The target is a DUF503 domain-containing protein.

Target sequence: MFELIIKAIEVQLFIFNAYSLKDKRSVVRSLIEKIKNRFNVSICETDNLSLWNKATIAIACVSNAAAHCDQIMDKVINFIDGDDRVEVTNISTIM

Starting minibinder sequence: VTEDEREARLGMKAYLRRSRRYLRERARIGPILRREYRAAGRPLTEGDFLRYLKERRRRLAAQ

Predicted starting complex, target first:
């Protein structure tokens, strides 16, 4: 019997050098698209929509192995941490 | 052993340990850096502080 694993995390970001809500949205959407292109995850912005230097994104992974989801999540966080436009300020589990 | 090492031995996921380490680092360094900026007559913005921490972590990871 195959096991269904669904994992989701919430990531809070600080956006450097954002001078408008438009600037912030451009950075966040660019980051989300890069992640979607490189990793098999579902992702969207979920909170802080009115703040121009803060954003919250949710990332979800589906697999038949919990270790696989954890590996993907770690790679995604490393990818985000390497982006000079943002800083990861908090990570919490949703499921 | 460090708290990060203890958390790893207890099986905490790497990305959660990173988050907890960031919070501990911010709590430890923040008051020190704010005091230094105050003595120099300059405000420490949230962005400046977070940039400092990001660069510090990169320097330490490169060692």
């Amino acid at each position: 019997m195959f096991e269904l694993i669904i994992k989701a995390i919430e990531v809070q970001l600080f956006i450097f050098n954002a001078y408008s809500l438009k600037d912030k949205r451009s950075v966040v959407r660019s980051l989300i698209e890069k992640i979607k292109n490189r990793f098999n995850v579902s992702i969207c912005e979920t909170d802080n929509l009115s703040l121009w230097n803060k954003a919250t994104i949710a990332i979800a992974c589906v697999s038949n192995a919990a270790a696989h989801c954890d590996q993907i999540m770690d790679k995604v966080i490393n990818f985000i941490d390497g982006d000079d436009r943002v800083e990861v300020t908090n990570i919490s589990t949703i499921m | 052993v460090t708290e990060d090492e203890r958390e790893a031995r207890l099986g905490m996921k790497a990305y959660l340990r990173r988050s907890r380490r960031y919070l501990r680092e911010r709590a430890r360094i923040g008051p020190i850096l704010r005091r230094e900026y105050r003595a120099a007559g300059r405000p420490l913005t949230e962005g400046d502080f977070l940039r400092y921490l990001k660069e510090r972590r990169r320097r330490l990871a490169a060692q």

All structures and binding outcomes here were predicted by computation, and none was measured.

## Mutant 1: Tyr15, Arg51 and Arg57

With tryptophan in place of Tyr15, leucine in place of Arg51 and asparagine in place of Arg57, the binder was predicted to fall far short of the starting design, which served as the template. The original residues had offered polar contacts to the target's Asp70, Asp84 and Glu87, respectively. The mutant could not be placed reliably, and no one mutation could be blamed.

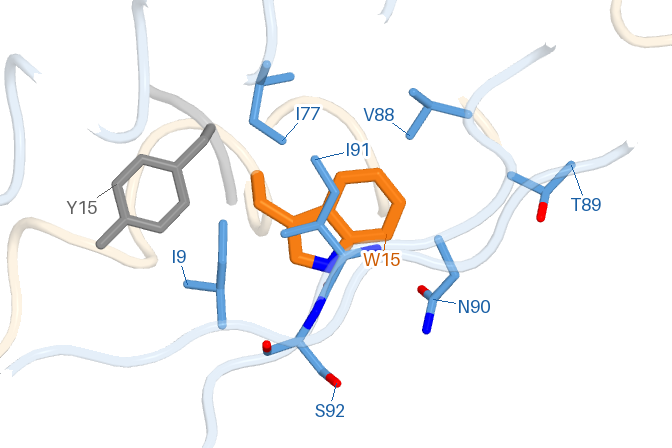
Tryptophan (orange) in place of Tyr15 (gray), overlaid on the template's pose, with target residues including Ile9, Ile77 and Ile91 in blue. Dashes in these pictures mark polar contacts in a single prediction; the discussion ignores those that don't recur across predictions.

## Mutant 2: Lys13, Arg18 and Glu46

Arginine in place of Lys13, glutamate in place of Arg18 and methionine in place of Glu46 were modeled together, and appeared to impair binding severely. The old side chains had formed salt bridges with the target's Asp70, Asp74 and Lys54. Reversing a charge beside Asp74 may have caused repulsion, but no trustworthy pose emerged to check.

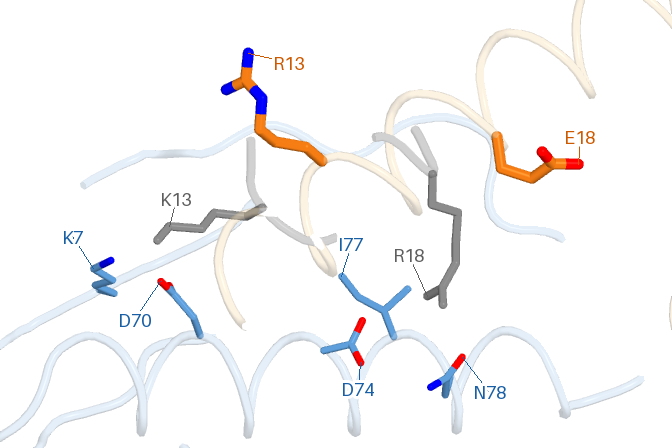
Glutamate in place of Arg18 and arginine in place of Lys13, near target Asp70, Asp74 and Asn78.

## Mutant 3: Gly47, Lys54 and Arg58

The binder with methionine in place of Gly47, asparagine in place of Lys54 and tyrosine in place of Arg58 greatly underperformed the template in the prediction. Its position on the target became uncertain. The lysine and arginine had paired with the target's acidic Asp81, Asp84 and Glu87, so lost positive charge was one plausible cause.

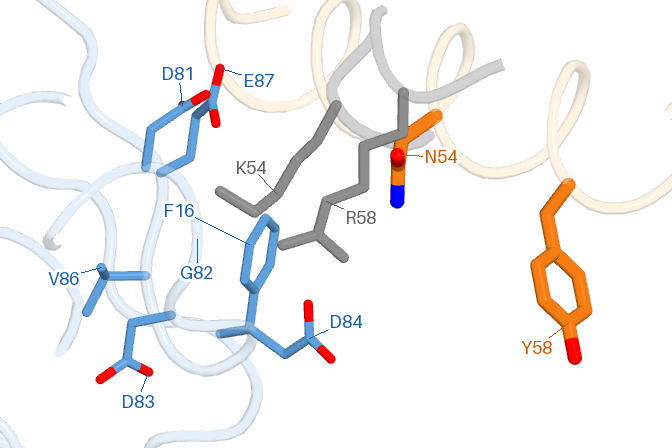
Asparagine in place of Lys54 and tyrosine in place of Arg58, overlaid on the template's pose near target Asp81, Asp84 and Glu87.

## Mutant 4: Lys13, Leu16 and Leu50

Taken as a whole, the mutant with phenylalanine in place of Lys13, isoleucine in place of Leu16 and glutamine in place of Leu50 was expected to bind far less tightly. No convincing complex formed. Leu50 had rested against the target's Phe14 and Phe16, which may suit polar glutamine poorly, though the mutations' effects could not be separated.

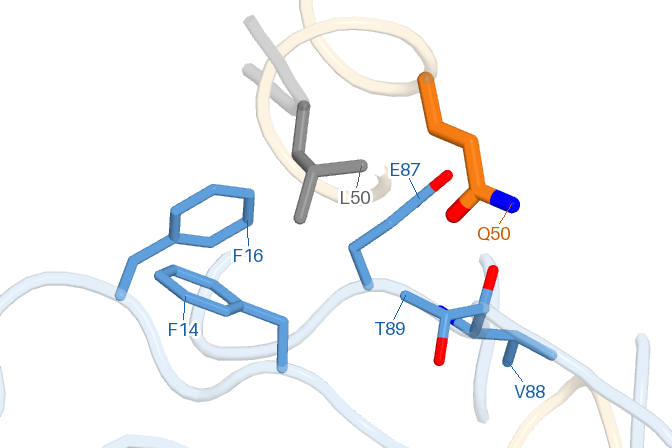
Glutamine in place of Leu50, overlaid on the template's pose beside target Phe14, Phe16 and Thr89.

## Mutant 5: Gly47

Glutamine in place of Gly47 made predicted binding far worse. The glycine had only grazed the target's Phe14 and Phe16, and the mutant had no dependable pose, so the contacts left the drop unexplained.

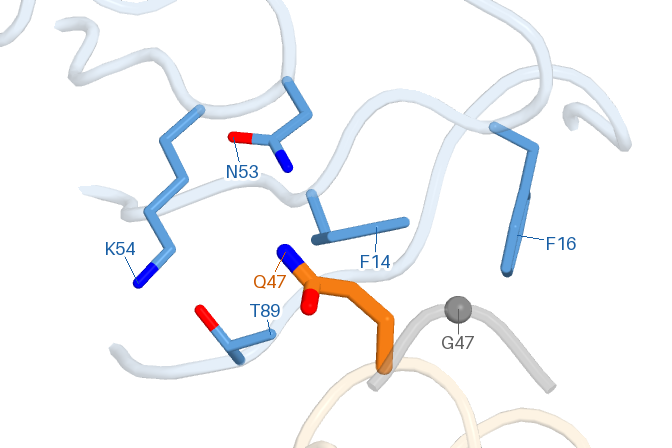
Glutamine in place of Gly47, overlaid on the template's pose near target Phe14 and Phe16.

## Mutant 6: Lys54

With histidine in place of Lys54, the modeled binder appeared to trail the template badly, and its placement was unclear. The lysine had formed salt bridges with the target's Asp81 and Glu87 and hydrogen bonds to the backbone of Asp81 and Val86. Histidine, shorter and mostly neutral, probably lacked the reach and charge to do the same.

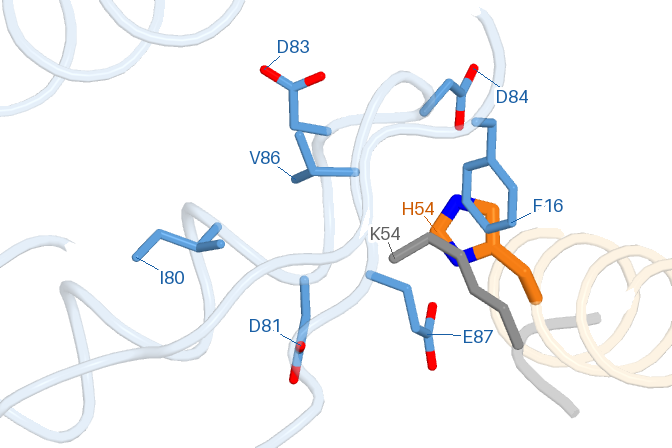
Histidine in place of Lys54, with target Asp81, Val86 and Glu87.

## Mutant 7: Tyr22

Modeled here was methionine in place of Tyr22, which appeared to enhance binding greatly. The tyrosine had hydrogen-bonded to the target's Asp81 and touched Val88, whereas methionine made no lasting target contact. However, binder Arg18 gained a salt bridge with Asp81, so removing the ring may have freed that aspartate for a charged partner. This mutant became the template.

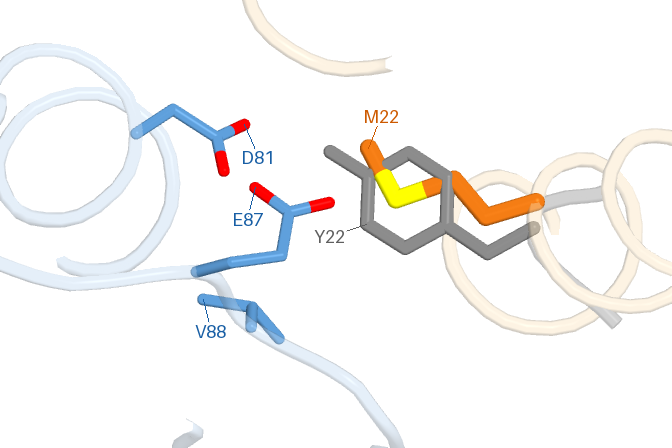
Methionine in place of Tyr22, near target Asp81, Glu87 and Val88.

## Mutant 8: Gly47 revisited

The binder with glutamine in place of Gly47, now alongside Met22, roughly matched the template in predicted binding. Unlike glycine, glutamine lay against the target's Phe14 and Phe16 and hydrogen-bonded to Asn17. These extra contacts brought no clear gain, and the template stood. Still, a mutation that had been damaging alongside Tyr22 was now tolerated, showing how much background can matter.

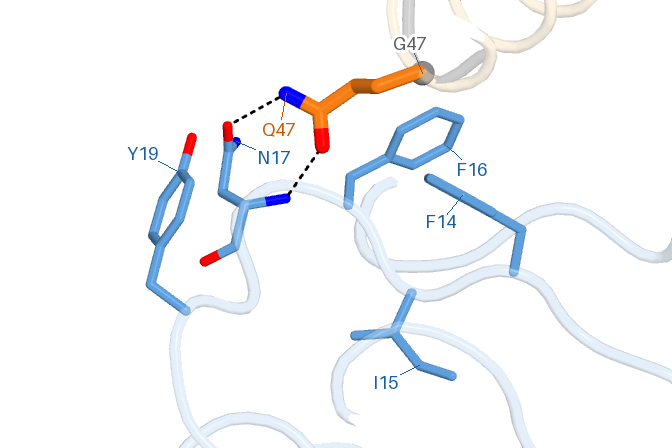
Glutamine in place of Gly47, with target Phe14, Phe16 and Asn17.

## Mutant 9: Leu16

Taken alone, tryptophan in place of Leu16 was predicted to give much weaker binding. Both side chains touched the target strand from Ile91 to Thr93, but binder Ser19 lost its hydrogen bonds to that strand, and Tyr15 lost contact with target Ile9. The bulky ring may have pushed its helix neighbors out of position.

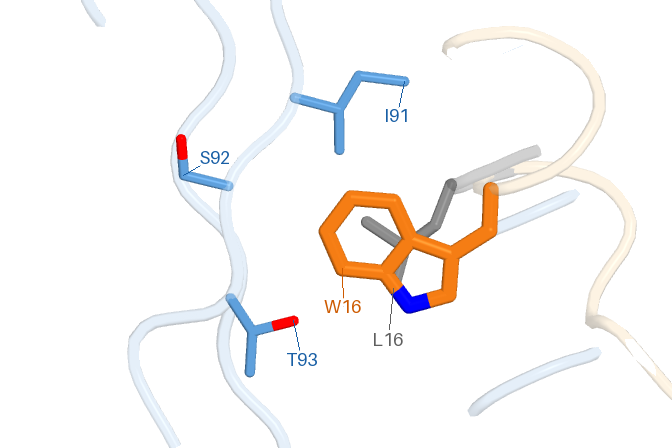
Tryptophan in place of Leu16, beside target Ile91, Ser92 and Thr93.

## Mutant 10: Lys13, Tyr15 and Leu50

Arginine in place of Lys13, methionine in place of Tyr15 and tyrosine in place of Leu50 made computed binding far worse. Tyr50 kept leucine's partners, and Met15 still met hydrophobic target residues. But the target's Asp70 lost both its salt bridge from position 13 and its hydrogen bond from position 15, which may have contributed.

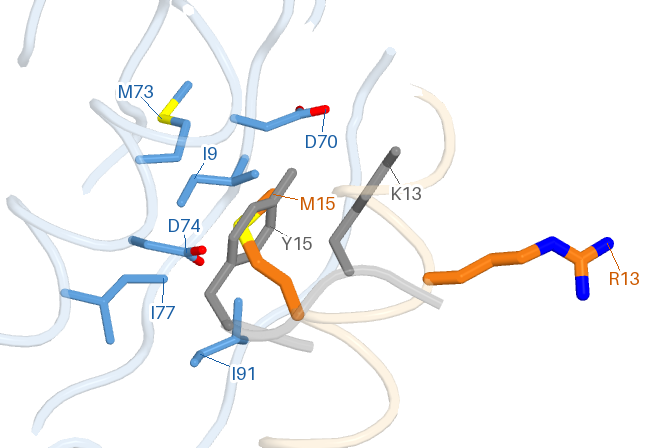
Methionine in place of Tyr15 and arginine in place of Lys13, near target Ile9, Asp70 and Met73.

## Mutant 11: Arg18

With valine in place of Arg18, the binder was predicted to underperform the template by a wide margin. Arginine had lain against the target's Ile77 and paired with Asp81, while valine touched Val88 and Ile91 instead. The pose shifted and binder Lys13 lost target Asp70, suggesting that so short a side chain could not support the original arrangement.

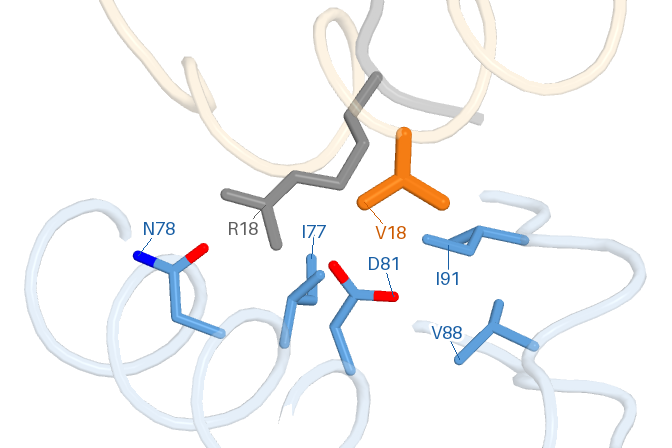
Valine in place of Arg18, with target Ile77, Asp81, Val88 and Ile91.

## Mutant 12: Arg51

Valine in place of Arg51 was modeled next, and it appeared to impair binding. Valine preserved contact with the target's Phe16 but could not reproduce arginine's hydrogen bond to the backbone of Asp84, in an acidic target loop.

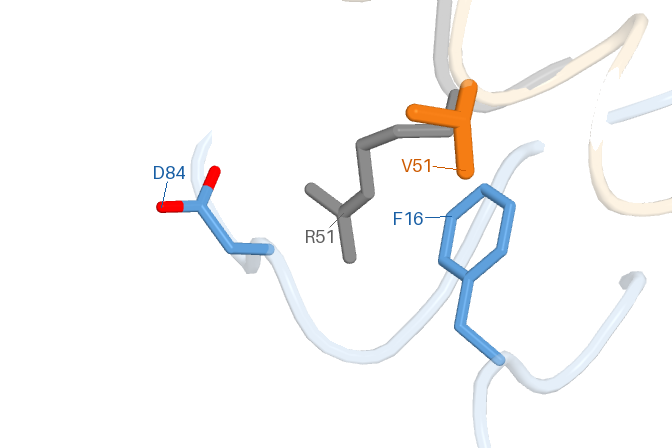
Valine in place of Arg51, near target Phe16 and Asp84.

## Mutant 13: Tyr15

The binder with valine in place of Tyr15 fell far below the template in predicted binding. Tyrosine had spanned from Asp70 and Met73 on the target's helix to Ile9 and Ile91 on its strands. Valine reached only the helix, and was probably too small to fill that space.

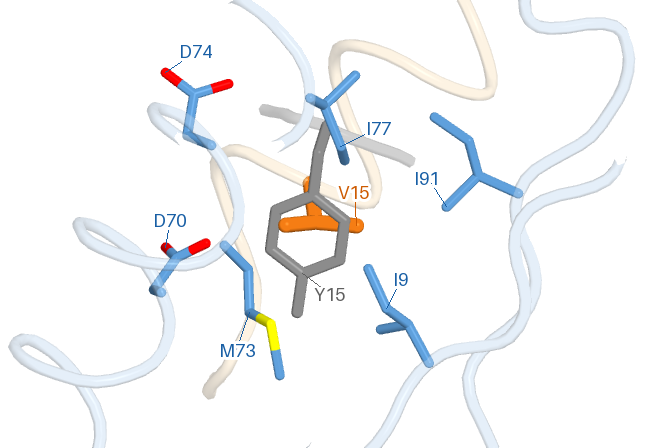
Valine in place of Tyr15, with target Ile9, Asp70, Met73 and Ile91.

## Mutant 14: Arg51 revisited

On its own, lysine in place of Arg51 gave a mutant expected to bind about as tightly as the template, which was retained. Like valine, lysine touched the target's Phe16 and lacked the hydrogen bond to Asp84. That bond therefore seemed dispensable, and length or positive charge more likely explained valine's shortfall.

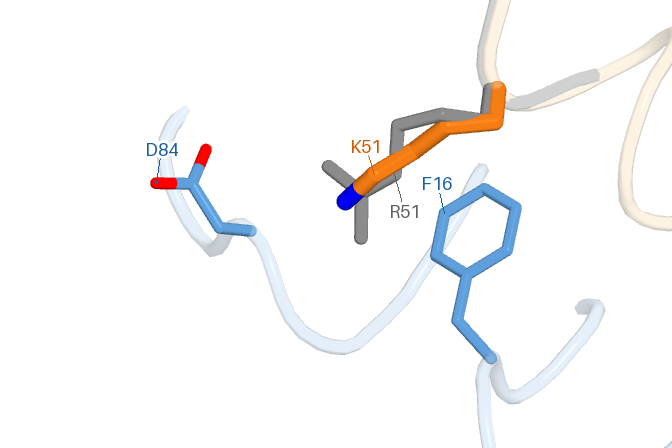
Lysine in place of Arg51, near target Phe16 and Asp84.

## Mutant 15: Lys13, Arg18 and Gly47

Proline in place of Lys13, phenylalanine in place of Arg18 and glutamine in place of Gly47 improved predicted binding, and all three entered the template. Pro13, in a binder loop, still touched target Asp70 without the salt bridge. Phe18 covered the target's Ile77, Asp81 and Val88, and Gln47 again hydrogen-bonded to target Asn17.

Asp81 lost Arg18 as a partner but gained salt bridges from binder Lys54 and Arg57. The ring may have supplied hydrophobic packing while other residues satisfied the charge, though no single mutation could be credited.

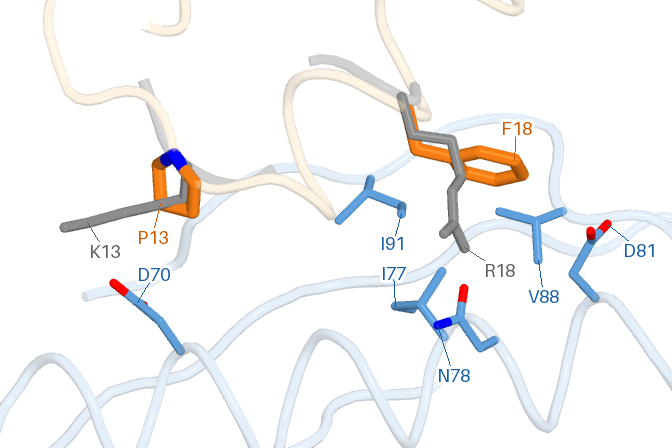
Phenylalanine in place of Arg18 and proline in place of Lys13, with target Asp70, Ile77, Asp81 and Val88.

## Mutant 16: Ser19

With tryptophan in place of Ser19, the binder appeared weaker than the template in the model. Serine had hydrogen-bonded to the target's Asn90 and the backbone of Ile91. Tryptophan traded those bonds for broader packing, including target Ile77 and Val88, while binder Tyr15 lost its hydrogen bonds. The added bulk apparently cost more than it gained.

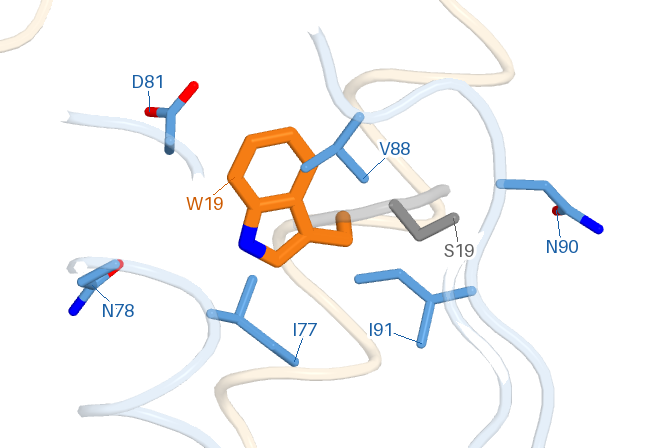
Tryptophan in place of Ser19, near target Ile77, Val88, Asn90 and Ile91.

## Mutant 17: Leu16 revisited

When isoleucine in place of Leu16 was modeled, it appeared to leave binding essentially unaffected. Isoleucine kept contact with the target's Thr93 but not Ile91, suggesting some latitude for a side chain of similar size. The template kept its leucine.

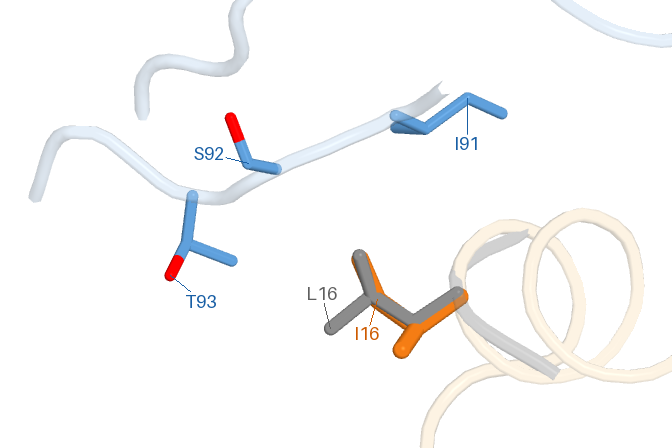
Isoleucine in place of Leu16, beside target Ile91, Ser92 and Thr93.

## What this target wants

The best design carried proline in place of Lys13, phenylalanine in place of Arg18, methionine in place of Tyr22 and glutamine in place of Gly47. It was predicted to bind far better than the starting design, with a confidently modeled interface.

Final sequence: VTEDEREARLGMPAYLRFSRRMLRERARIGPILRREYRAAGRPLTEQDFLRYLKERRRRLAAQ

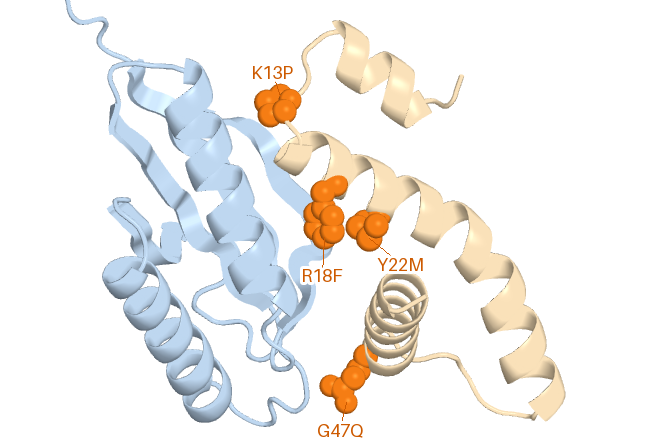
The final complex, with the target pale blue, the binder pale orange and the mutated side chains as orange spheres.

Two binder helices carried most of the interface. On one, the predictions favored tyrosine at position 15, combining hydrophobic packing with a hydrogen bond to target Asp70, plus a medium aliphatic residue at 16 and a small hydrogen-bonding serine at 19. Position 18 suited a large side chain against target Ile77, and position 22 did better as methionine than tyrosine despite making no steady contact.

On the other helix, the favored designs kept Leu50 against the target's Phe14 and Phe16, and long, positive side chains at 51, 54, 57 and 58 facing its Asp81, Asp84 and Glu87. Of these positions, only 51 and 54 were tested singly.

The predictions argued against valine at 15, 18 or 51, histidine at 54, and tryptophan at 16 or 19. They tended to favor side chains that fit without disturbing their neighbors' hydrogen bonds, and extra contacts alone were no guarantee of a gain.